# Antibody Fv design against a phosphotransferase EIIB

The target is the phosphotransferase system EIIB from Gleimia: MLKKEQVQQLIEALGGSDNIEAVEPCITRLRFEIIDPAKVDVAKLRQPLCYGATVLGKAVQVIVGPEAEILLDDFVEQLG

The starting Fv, numbered sequentially along each chain, is: VH: EVKLVESGGDLVKPGGSLKLSCAASGFTKSHGYMSWVRQTPDKRLEWVATINRSGDRTYYPDSVKGRFTISRDNAKNTLYLQMSSLKSEDTAMYYCARGTPYSPFIPAYWGQGTTVTVSS VL: DIELTQSPSSLTVTAGEKVTMSCKSSQSLFDSENGIDYLTWYQQKPGQPPKLLIYWASRRVSGVPDRFTGSGSGRDFTLTISSVQAEDLAVYYCQNSVNNTITFGAGTKLELK

Predicted structure:
């Protein structure tokens, strides 16, 4: 899966760009602050899209692997 | 295109109060975290307050905590700063600014500012 | 509180010259958990608000010319302008954003001969 397609699908699974308040990398993870947790499609946050996710209220961490900082560049571009 | 316009700056006496407004336009999404940052006459930049998108979290430096209150009305796309117990060191140009989703505490889009003068 | 010390306070240069300015922090701005240095650079031209140039020490905002380069880590950071142009005349500020706080350096004023 292309990195741009992976990021697009991650944004959709997180409820769209309007549902993401913040994002930052952490080693193999991307840490998201979410506005409405009910819009998060947790079932999609697994292989093949990502290795998994941890959801705690408005905090969502997604395991994307060792290139998390590189994927963040595509997030920055797509989130605006 | 994002546009931020501050208003409400005025001349006030020490101990006085003032409410600043920031009208935001050109953005229906990614309002994100918003901040007030002031520039004093000696050109130093000082952080004043930050609020998240929903308005349920606010952040202040110790210098203004307890005297200033940041708030927002998302239906009106307006940010506010209620200032009380004003001191001469609060004299500055006050900027409204918006962060980005990847760096909420990095003011990325700034207005033109409104001037507050606190003088006896 | 984190204190940022910028040097020099002012520079006077000829167009086309390379310019280097420093921002030093009283504490490390590096977060080992996420690998980010929380250091930002702004440009402020006379009569204008600050404009964001570089975040996370070295990442250029879209639309910022390639001649602007941020570098450094931990406590020591540098902004370099590889070939100064007339429109680069401004005051440059560094900013920390560690632990949901914001502090600014005092600025470096860049002037043309």
């Amino acid at each position: 899966m292309l990195k741009k397609e992976q990021v697009q699908q991650l944004i959709e699974a997180l409820g769209g760009s309007d549902n993401i308040e913040a994002v930052e990398p952490c080693i193999t993870r991307l840490r998201f602050e979410i506005i409405d947790p009910a819009k998060v499609d947790v079932a999609k946050l697994r292989q093949p899209l990502c290795y998994g996710a941890t959801v705690l209220g408005k905090a969502v961490q997604v395991i994307v692997g060792p290139e998390a900082e590189i994927l963040l560049d595509d997030f920055v571009e797509q989130l605006g | 295109e994002v546009k931020l316009v501050e208003s409400g700056g005025d001349l006030v006496k020490p101990g006085g109060s003032l409410k600043l407004s920031c009208a935001a336009s050109g953005f229906t999404k990614s309002h994100g975290y918003m901040s007030w940052v002031r520039q004093t006459p000696d050109k130093r930049l000082e952080w004043v307050a930050t609020i998240n998108r929903s308005g349920d979290r606010t952040y202040y430096p110790d210098s203004v905590k307890g005297r200033f209150t940041i708030s927002r009305d998302n239906a009106k796309n307006t940010l506010y700063l209620q200032m009380s117990s004003l001191k001469s060191e609060d004299t500055a140009m006050y900027y409204c600014a918006r962060g980005t989703p990847y760096s909420p505490f990095i003011p990325a889009y700034w207005g033109q500012g409104t001037t507050v003068t606190v003088s006896s | 509180d984190i204190e940022l010390t910028q040097s020099p306070s002012s520079l006077t240069v000829t167009a086309g010259e390379k310019v280097t300015m420093s921002c030093k922090s009283s504490q490390s701005l590096f977060d080992s958990e996420n690998g980010i240095d929380y250091l930002t650079w702004y440009q402020q031209k006379p009569g204008q608000p600050p404009k964001l140039l570089i975040y996370w020490a070295s990442r250029r905002v879209s639309g910022v010319p390639d001649r602007f380069t941020g570098s450094g880590s931990g406590r020591d950071f540098t902004l370099t302008i590889s070939s100064v142009q007339a429109e680069d005349l401004a005051v440059y500020y560094c900013q920390n954003s560690v632990n949901n706080t914001i502090t600014f350096g005092a600025g470096t004023k860049l002037e043309l001969k």

All structures and outcomes here are computed predictions, not measurements.

## CDR-H3 and the salt bridges

The first variant is heavy-chain Pro101→Ile, in CDR-H3. The proline makes a backbone-to-backbone hydrogen bond with target Val23 and rests against target Leu79. The variant's predicted engagement with the target remains about steady. Isoleucine keeps these contacts and adds target Ile20, Ala22 and Val23 to its packing, while light-chain Asn34 gains a hydrogen bond to target Arg31. The contacts do not explain why this brings no benefit. The starting design remains the current lead.

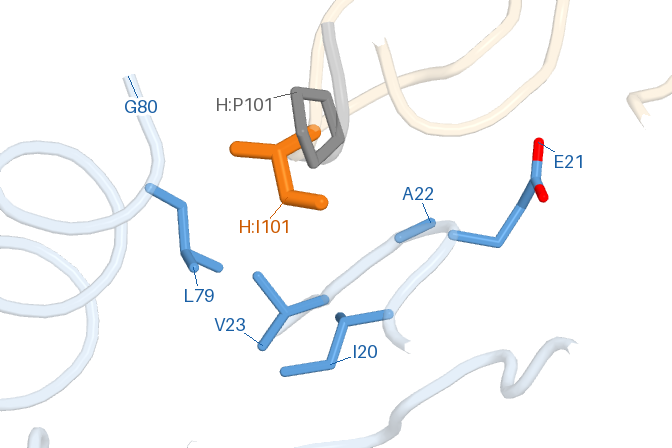
Heavy-chain Pro101→Ile near target Ile20, Ala22, Val23 and Leu79, with the old side chain gray, the new one orange and target residues blue. Each close-up shows one of several predicted models, with close polar atoms joined by dashes; the text goes by what most predictions agree on, which may be fewer bonds.

Light-chain Glu33→Asp shortens a CDR-L1 residue that lies against target Cys26 and forms a salt bridge with target Arg31. With this substitution, the binder is predicted to bind about as before. Aspartate only grazes those residues, and heavy-chain Arg53 picks up contact with target Asp18. The salt bridge seems dispensable, and the current lead is unchanged.

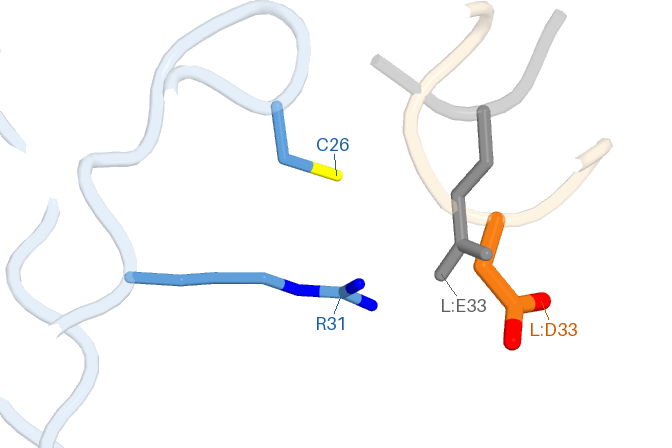
Light-chain Glu33→Asp beside target Cys26 and Arg31.

Heavy-chain Asp56→Tyr/light-chain Glu33→Leu replaces the partners of target Lys58 and Arg31, respectively. Following these substitutions, the target is expected to be bound worse than by the current lead. No reliable pose emerges. Since the Arg31 bridge appears dispensable, losing the Lys58 bridge is a plausible cause, though leucine may itself be poorly tolerated.

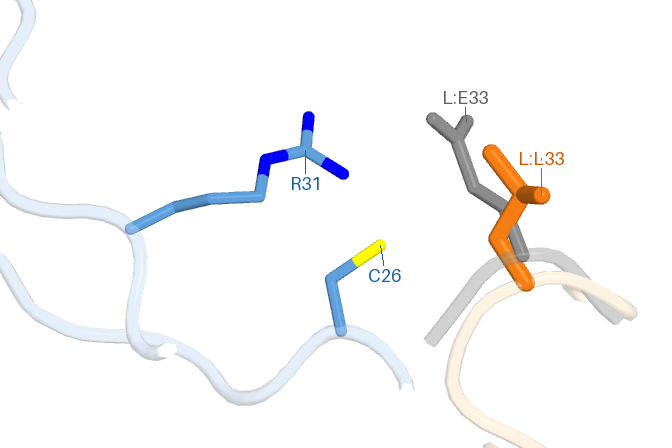
Light-chain Glu33→Leu beside target Cys26 and Arg31.

Light-chain Arg59→Met alters a CDR-L2 residue that forms a salt bridge with Asp73 on a target helix. Here, predicted binding worsens, and the binder's placement becomes uncertain. Methionine is long and flexible like arginine but uncharged, so this single substitution suggests that the charge pairing matters. The current lead keeps its arginine.

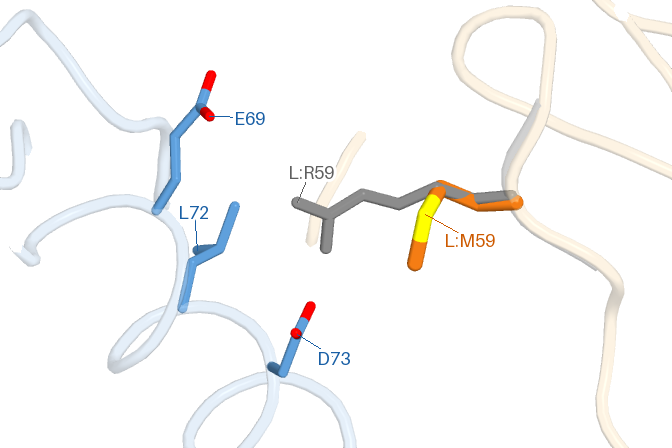
Light-chain Arg59→Met, laid onto the earlier design's pose, near target Glu69, Leu72 and Asp73.

## The tyrosines and CDR-L1

Next comes heavy-chain Tyr102→Ser/Pro104→Leu/light-chain Gly35→Leu. In CDR-H3, the tyrosine contacts target Val76 and the proline target Ala22; the CDR-L1 glycine has no steady partner. Against the current lead, the variant loses on predicted affinity. Its pose is unresolved. Serine offers little to a hydrophobic surface, and replacing proline or glycine can reshape a loop, but these effects cannot be separated.

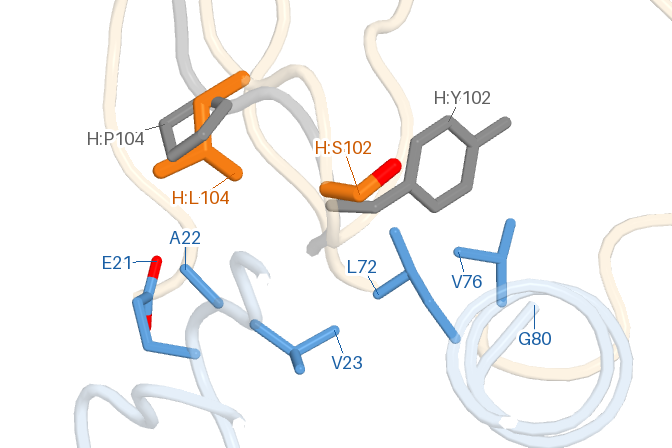
Heavy-chain Tyr102→Ser/Pro104→Leu near target Ala22, Val23, Leu72 and Val76.

Heavy-chain Tyr33→Val/Tyr102→Ser/light-chain Asn34→Tyr again changes the residue facing target Val76. Heavy-chain Tyr33, in CDR-H1, lies against target Glu21 and Glu33 and hydrogen-bonds to the latter, while the asparagine brushes target Glu24, Pro25 and Glu69. The thing to know about this combination is that it weakens the modelled interaction. No dependable arrangement is found. Removing both heavy-chain rings probably costs packing, although the added light-chain ring could also interfere.

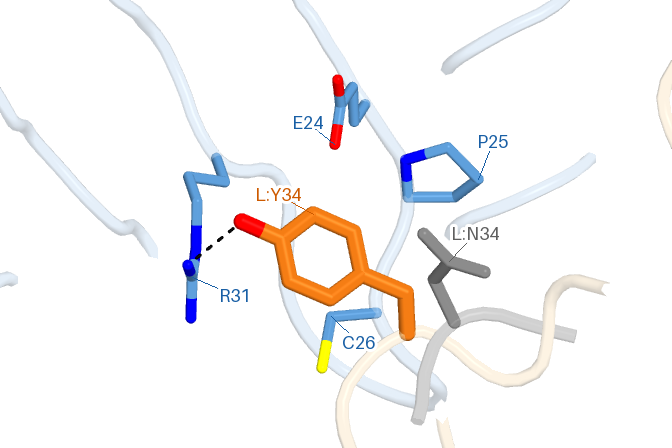
Light-chain Asn34→Tyr near target Glu24, Pro25, Cys26 and Arg31.

Heavy-chain Pro104→Asp/light-chain Asn34→Val changes the proline against target Ala22 and the asparagine skimming target Glu24 and Pro25. Engagement with the target is predicted to fade, and the pose is uncertain. Aspartate may be unwelcome beside a strand already carrying target Glu21 and Glu24, but valine's effect is not isolated.

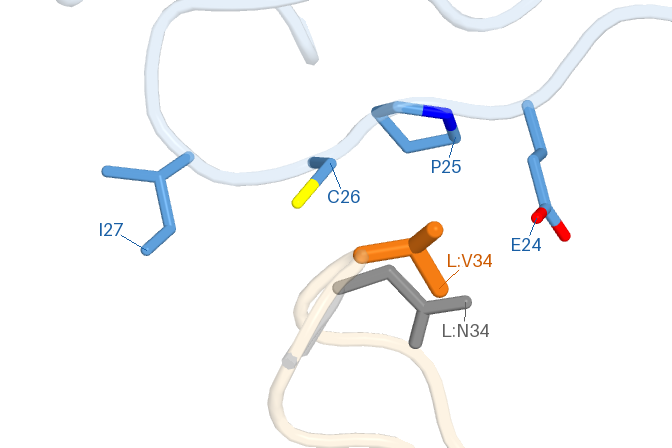
Light-chain Asn34→Val, laid onto the earlier design's pose, near target Glu24, Pro25, Cys26 and Ile27.

Light-chain Tyr38→Thr changes a CDR-L1 residue that hydrogen-bonds to target Glu24. With threonine in place, the binder is expected to bind more loosely. It has no trustworthy pose. Threonine retains a hydroxyl but lacks the ring's reach and bulk, which may also support neighbouring loops.

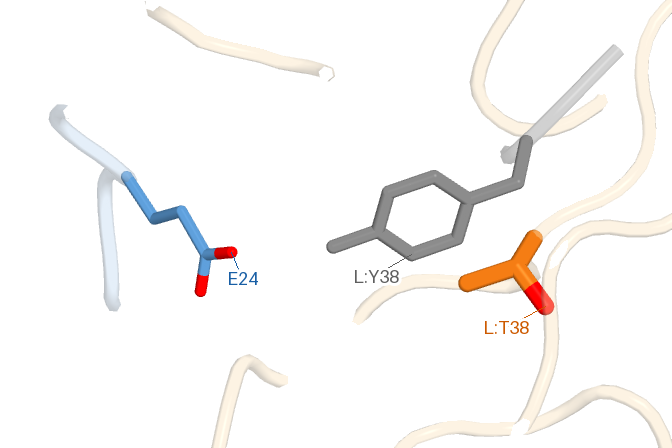
Light-chain Tyr38→Thr beside target Glu24.

## The loops along target Glu21 to Pro25

Heavy-chain Tyr33→Phe/Ser54→Ile/Asp56→Glu alters the hydrogen-bond donor to target Glu33, a CDR-H2 serine grazing target Glu21, and the partner of target Lys58. Following these changes, the target is predicted to be bound worse than by the current lead. The complex cannot be placed with confidence. Both lost hydroxyls sit near target carboxylates, which could explain the result, as could the longer acid at heavy-chain position 56.

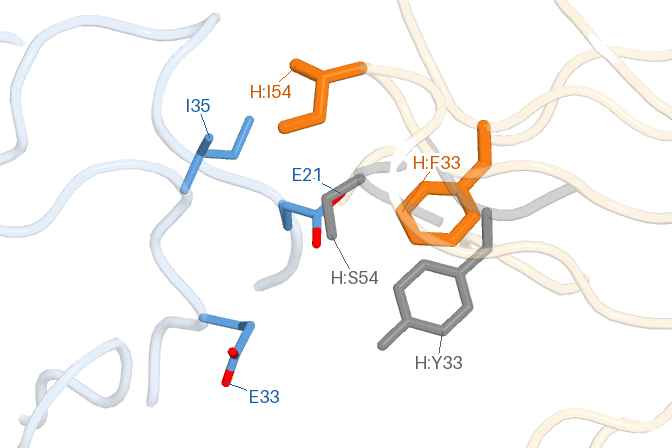
Heavy-chain Tyr33→Phe/Ser54→Ile near target Glu21, Glu33 and Ile35.

Heavy-chain Ser54→Ala/light-chain Asn34→Asp/Gly35→Arg involves only peripheral residues. The serine skims target Glu21, the asparagine skims target Glu24, Pro25 and Glu69, and the glycine makes no lasting contact. In this case, computed binding worsens, without a settled pose. The sparse original contacts do not explain this; repulsion between the new aspartate and the target's glutamates is one possibility.

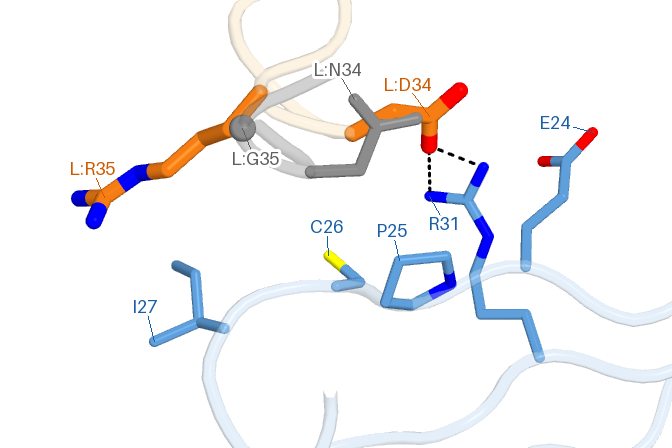
Light-chain Asn34→Asp/Gly35→Arg near target Glu24, Pro25, Cys26 and Arg31.

Heavy-chain Lys29→Leu/Tyr33→Trp/Arg53→Leu spans CDR-H1 and CDR-H2. The lysine lightly contacts target Ser17 and Asp18, and the tyrosine engages target Glu21 and Glu33. The arginine touches target Ile35 and makes a backbone hydrogen bond to target Glu21. Against the current lead, the variant loses on predicted affinity. No convincing pose results. Losing positive charges and a hydroxyl may suit this acidic surface poorly, though no one substitution can be blamed. The starting design is still the current lead.

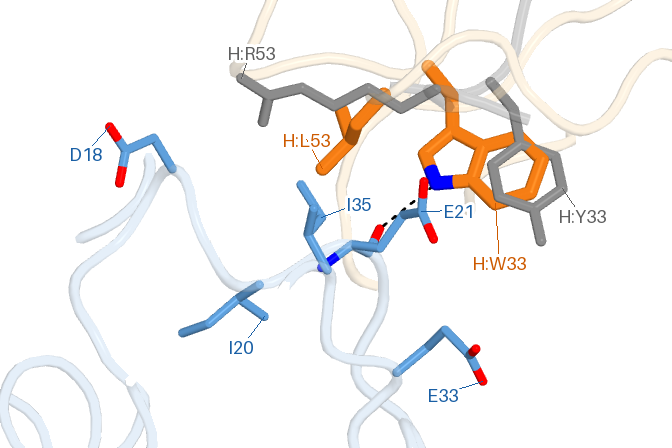
Heavy-chain Tyr33→Trp/Arg53→Leu near target Asp18, Glu21, Glu33 and Ile35.

Light-chain Asn34→Thr now changes, on its own, the residue brushing target Glu24, Pro25 and Glu69. This substitution strengthens the predicted interaction, and the variant becomes the current lead. Threonine settles against target Pro25, perhaps because it combines a compact nonpolar surface with a hydroxyl suited to acidic surroundings. Similarly shaped valine appears only alongside another substitution, so it offers no clean comparison.

Heavy-chain Pro104 meanwhile loses contact with target Ala22, and light-chain Tyr38 loses its hydrogen bond to target Glu24. That bond alone is therefore unlikely to explain the earlier cost of replacing this tyrosine.

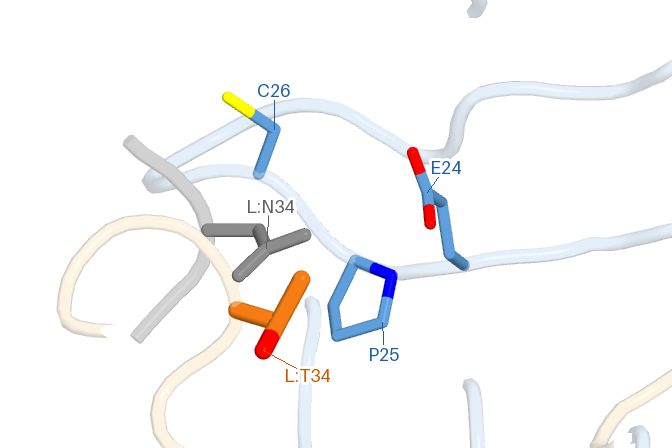
Light-chain Asn34→Thr beside target Glu24, Pro25 and Cys26.

Heavy-chain Pro101→Met returns to the residue that contacts target Leu79 and pairs with the backbone of target Val23. The variant's predicted engagement fades, so the current lead stands. Methionine preserves both interactions, and the contacts give no explanation. Its flexibility may leave the loop less ordered without adding packing in return.

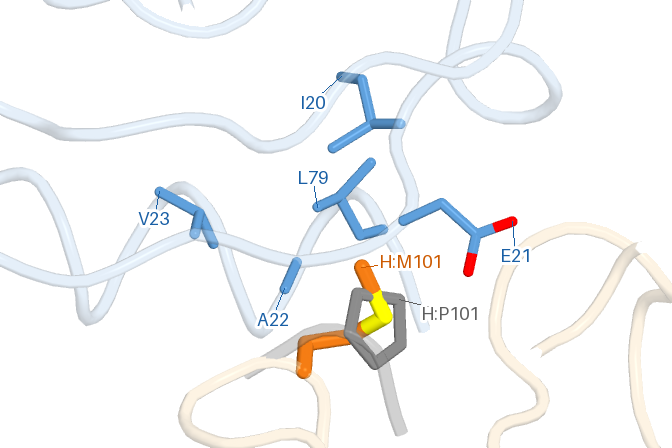
Heavy-chain Pro101→Met near target Ala22, Val23 and Leu79.

The next variant is heavy-chain Arg53→Gly/Tyr102→Ile/light-chain Glu33→Asp. In the current lead, the arginine hydrogen-bonds to the backbone of target Asp18, bonds through its own backbone to target Glu21, and lies against target Glu21 and Ile35. The tyrosine meets target Val76, and the glutamate pairs with target Arg31. Once these substitutions are adopted, the binder is predicted to bind more tightly, and all three are carried forward.

Glycine keeps the backbone bond to target Glu21, isoleucine contacts target Val23 and Val76, and aspartate gives up the salt bridge. New hydrogen bonds join heavy-chain Lys29 to the backbone of target Ile20, heavy-chain Ser30 to target Asp18, and the backbone of heavy-chain Ser54 to target Glu21. Removing the arginine may let these loops approach more closely. The aspartate alone made little difference earlier, which points toward the heavy-chain pair without isolating either member.

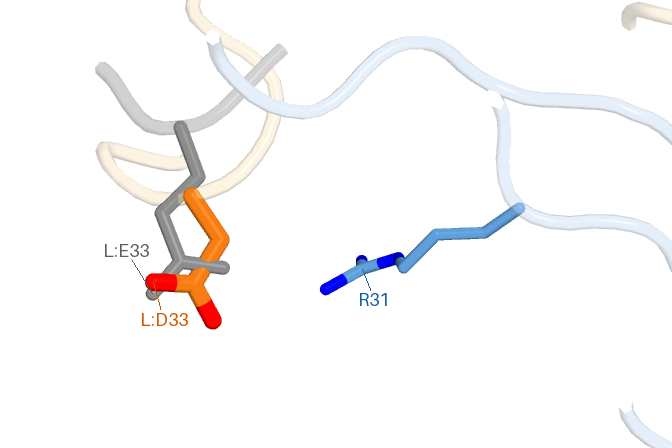
Light-chain Glu33→Asp beside target Arg31.

## The surface around target Leu79

Heavy-chain Pro101→Thr again replaces the proline engaging target Val23 and Leu79. Following this substitution, the target is expected to be bound better than by the current lead, which this variant replaces. Threonine keeps those interactions, touches target Ala22, and hydrogen-bonds to the backbone of target Gly80 through both its backbone and its hydroxyl. Elsewhere, heavy-chain Lys29 reaches target Leu79, heavy-chain Asn52 hydrogen-bonds to target Glu21, and heavy-chain Ser54 meets target Ile35.

The Gly80 bonds probably help. Unlike proline, threonine has a backbone NH to donate, but so do the earlier isoleucine and methionine, so side-chain shape and the altered surroundings likely matter too.

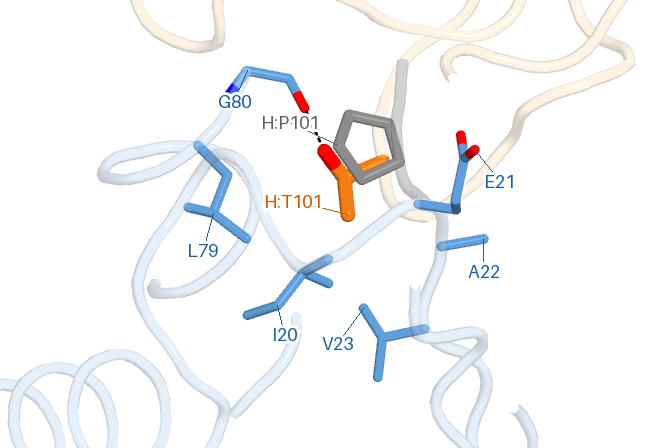
Heavy-chain Pro101→Thr near target Ala22, Val23, Leu79 and Gly80.

Heavy-chain Lys29→Pro changes a CDR-H1 residue that now lies against target Ser17 and Leu79 and hydrogen-bonds to the backbone of target Ile20. Here, predicted binding worsens sharply, and the current lead keeps its lysine. Proline contacts only target Asp18. Heavy-chain Ser54 also loses target Ile35, heavy-chain Thr100 loses target Gly80, and heavy-chain Thr101 loses its backbone-to-backbone bond to that glycine. Short, rigid and unable to donate a hydrogen bond, proline appears to unsettle all three heavy-chain loops.

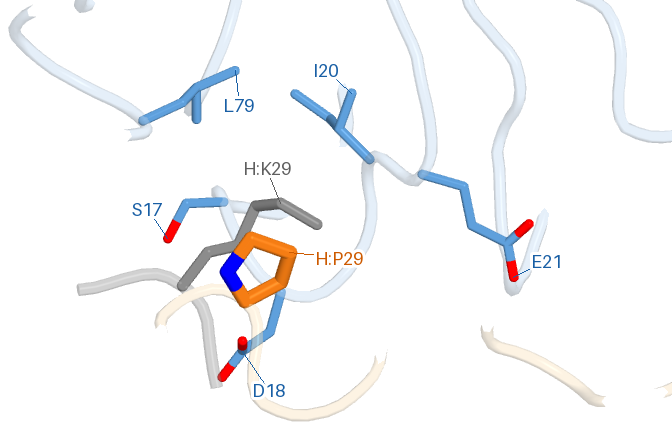
Heavy-chain Lys29→Pro near target Ser17, Asp18, Ile20 and Leu79.

Heavy-chain Thr101→Ile/light-chain Val61→Ala pairs the threonine engaging target Ala22, Val23, Leu79 and Gly80 with a CDR-L2 valine that has no steady target contact. Against the current lead, the variant wins on predicted affinity and is carried forward. Isoleucine retains the backbone bonds to target Val23 and Gly80 and nestles among target Ile20, Ala22, Val23, Phe75, Val76 and Leu79. The threonine's hydroxyl bond disappears, as does a backbone bond from heavy-chain Ser30 to target Asp18.

Filling this hydrophobic pocket is the likely benefit, although the alanine, also out of contact, could act indirectly. Isoleucine here made little difference in the starting design, so its value seems to depend on the surrounding substitutions.

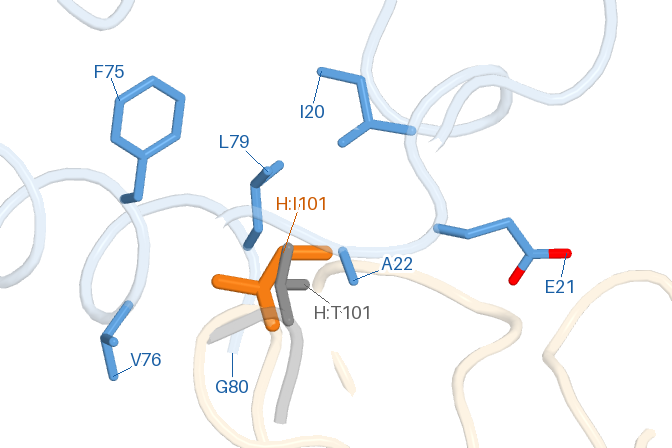
Heavy-chain Thr101→Ile near target Ile20, Ala22, Phe75, Val76, Leu79 and Gly80.

## What the target wants from a binder

The best design carries heavy-chain Arg53→Gly/Pro101→Ile/Tyr102→Ile and light-chain Glu33→Asp/Asn34→Thr/Val61→Ala. It is predicted to bind far better than the starting design, with a confidently modelled interface.

Its sequence is: VH: EVKLVESGGDLVKPGGSLKLSCAASGFTKSHGYMSWVRQTPDKRLEWVATINGSGDRTYYPDSVKGRFTISRDNAKNTLYLQMSSLKSEDTAMYYCARGTIISPFIPAYWGQGTTVTVSS VL: DIELTQSPSSLTVTAGEKVTMSCKSSQSLFDSDTGIDYLTWYQQKPGQPPKLLIYWASRRASGVPDRFTGSGSGRDFTLTISSVQAEDLAVYYCQNSVNNTITFGAGTKLELK

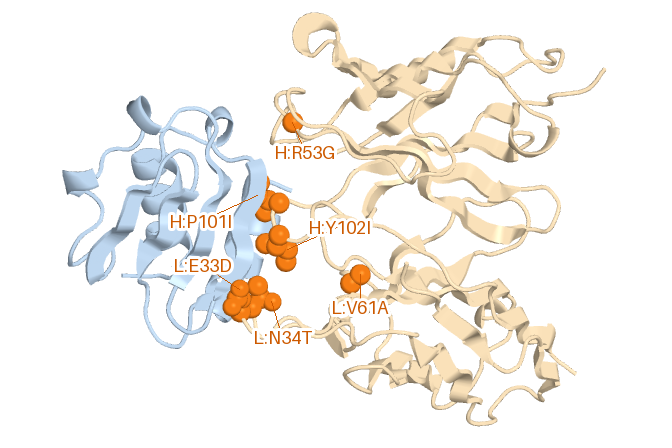
The final complex, with the target pale blue, the binder pale orange and side chains that differ from the start as orange spheres.

The predictions favor compact, branched hydrophobic side chains in CDR-H3, where the target's strand meets its helix. Heavy-chain Ile101 fills the pocket while its backbone pairs with target Val23 and Gly80, and heavy-chain Ile102 covers target Leu72 and Val76. Light-chain Trp56 and Ile36, neither of them varied, extend the packing to target Leu72 and Pro25, respectively.

Around the acidic strand, the favored design uses small or polar residues. Heavy-chain Asn52, Gly53 and Ser54 hydrogen-bond to target Glu21, heavy-chain Tyr33 hydrogen-bonds to target Glu33, and light-chain Thr34 ends up against target Glu24. Heavy-chain Lys29 supplies reach to target Leu79 and a bond to the backbone of target Ile20.

Among salt bridges, light-chain Arg59 with target Asp73 has the clearest support. Heavy-chain Arg57 with target Glu33 also persists, as does heavy-chain Asp56 with target Lys58, despite that aspartate's closeness to the like-charged target Glu21. The bridge to target Arg31 appears optional.

The predictions disfavor proline at heavy-chain position 29 most strongly, along with methionine at heavy-chain 101 or light-chain 59 and threonine at light-chain 38. Replacing heavy-chain Tyr33, Ser54, Asp56 or Pro104, or light-chain Gly35, also fares poorly, but only combinations were tried, so those warnings are less certain.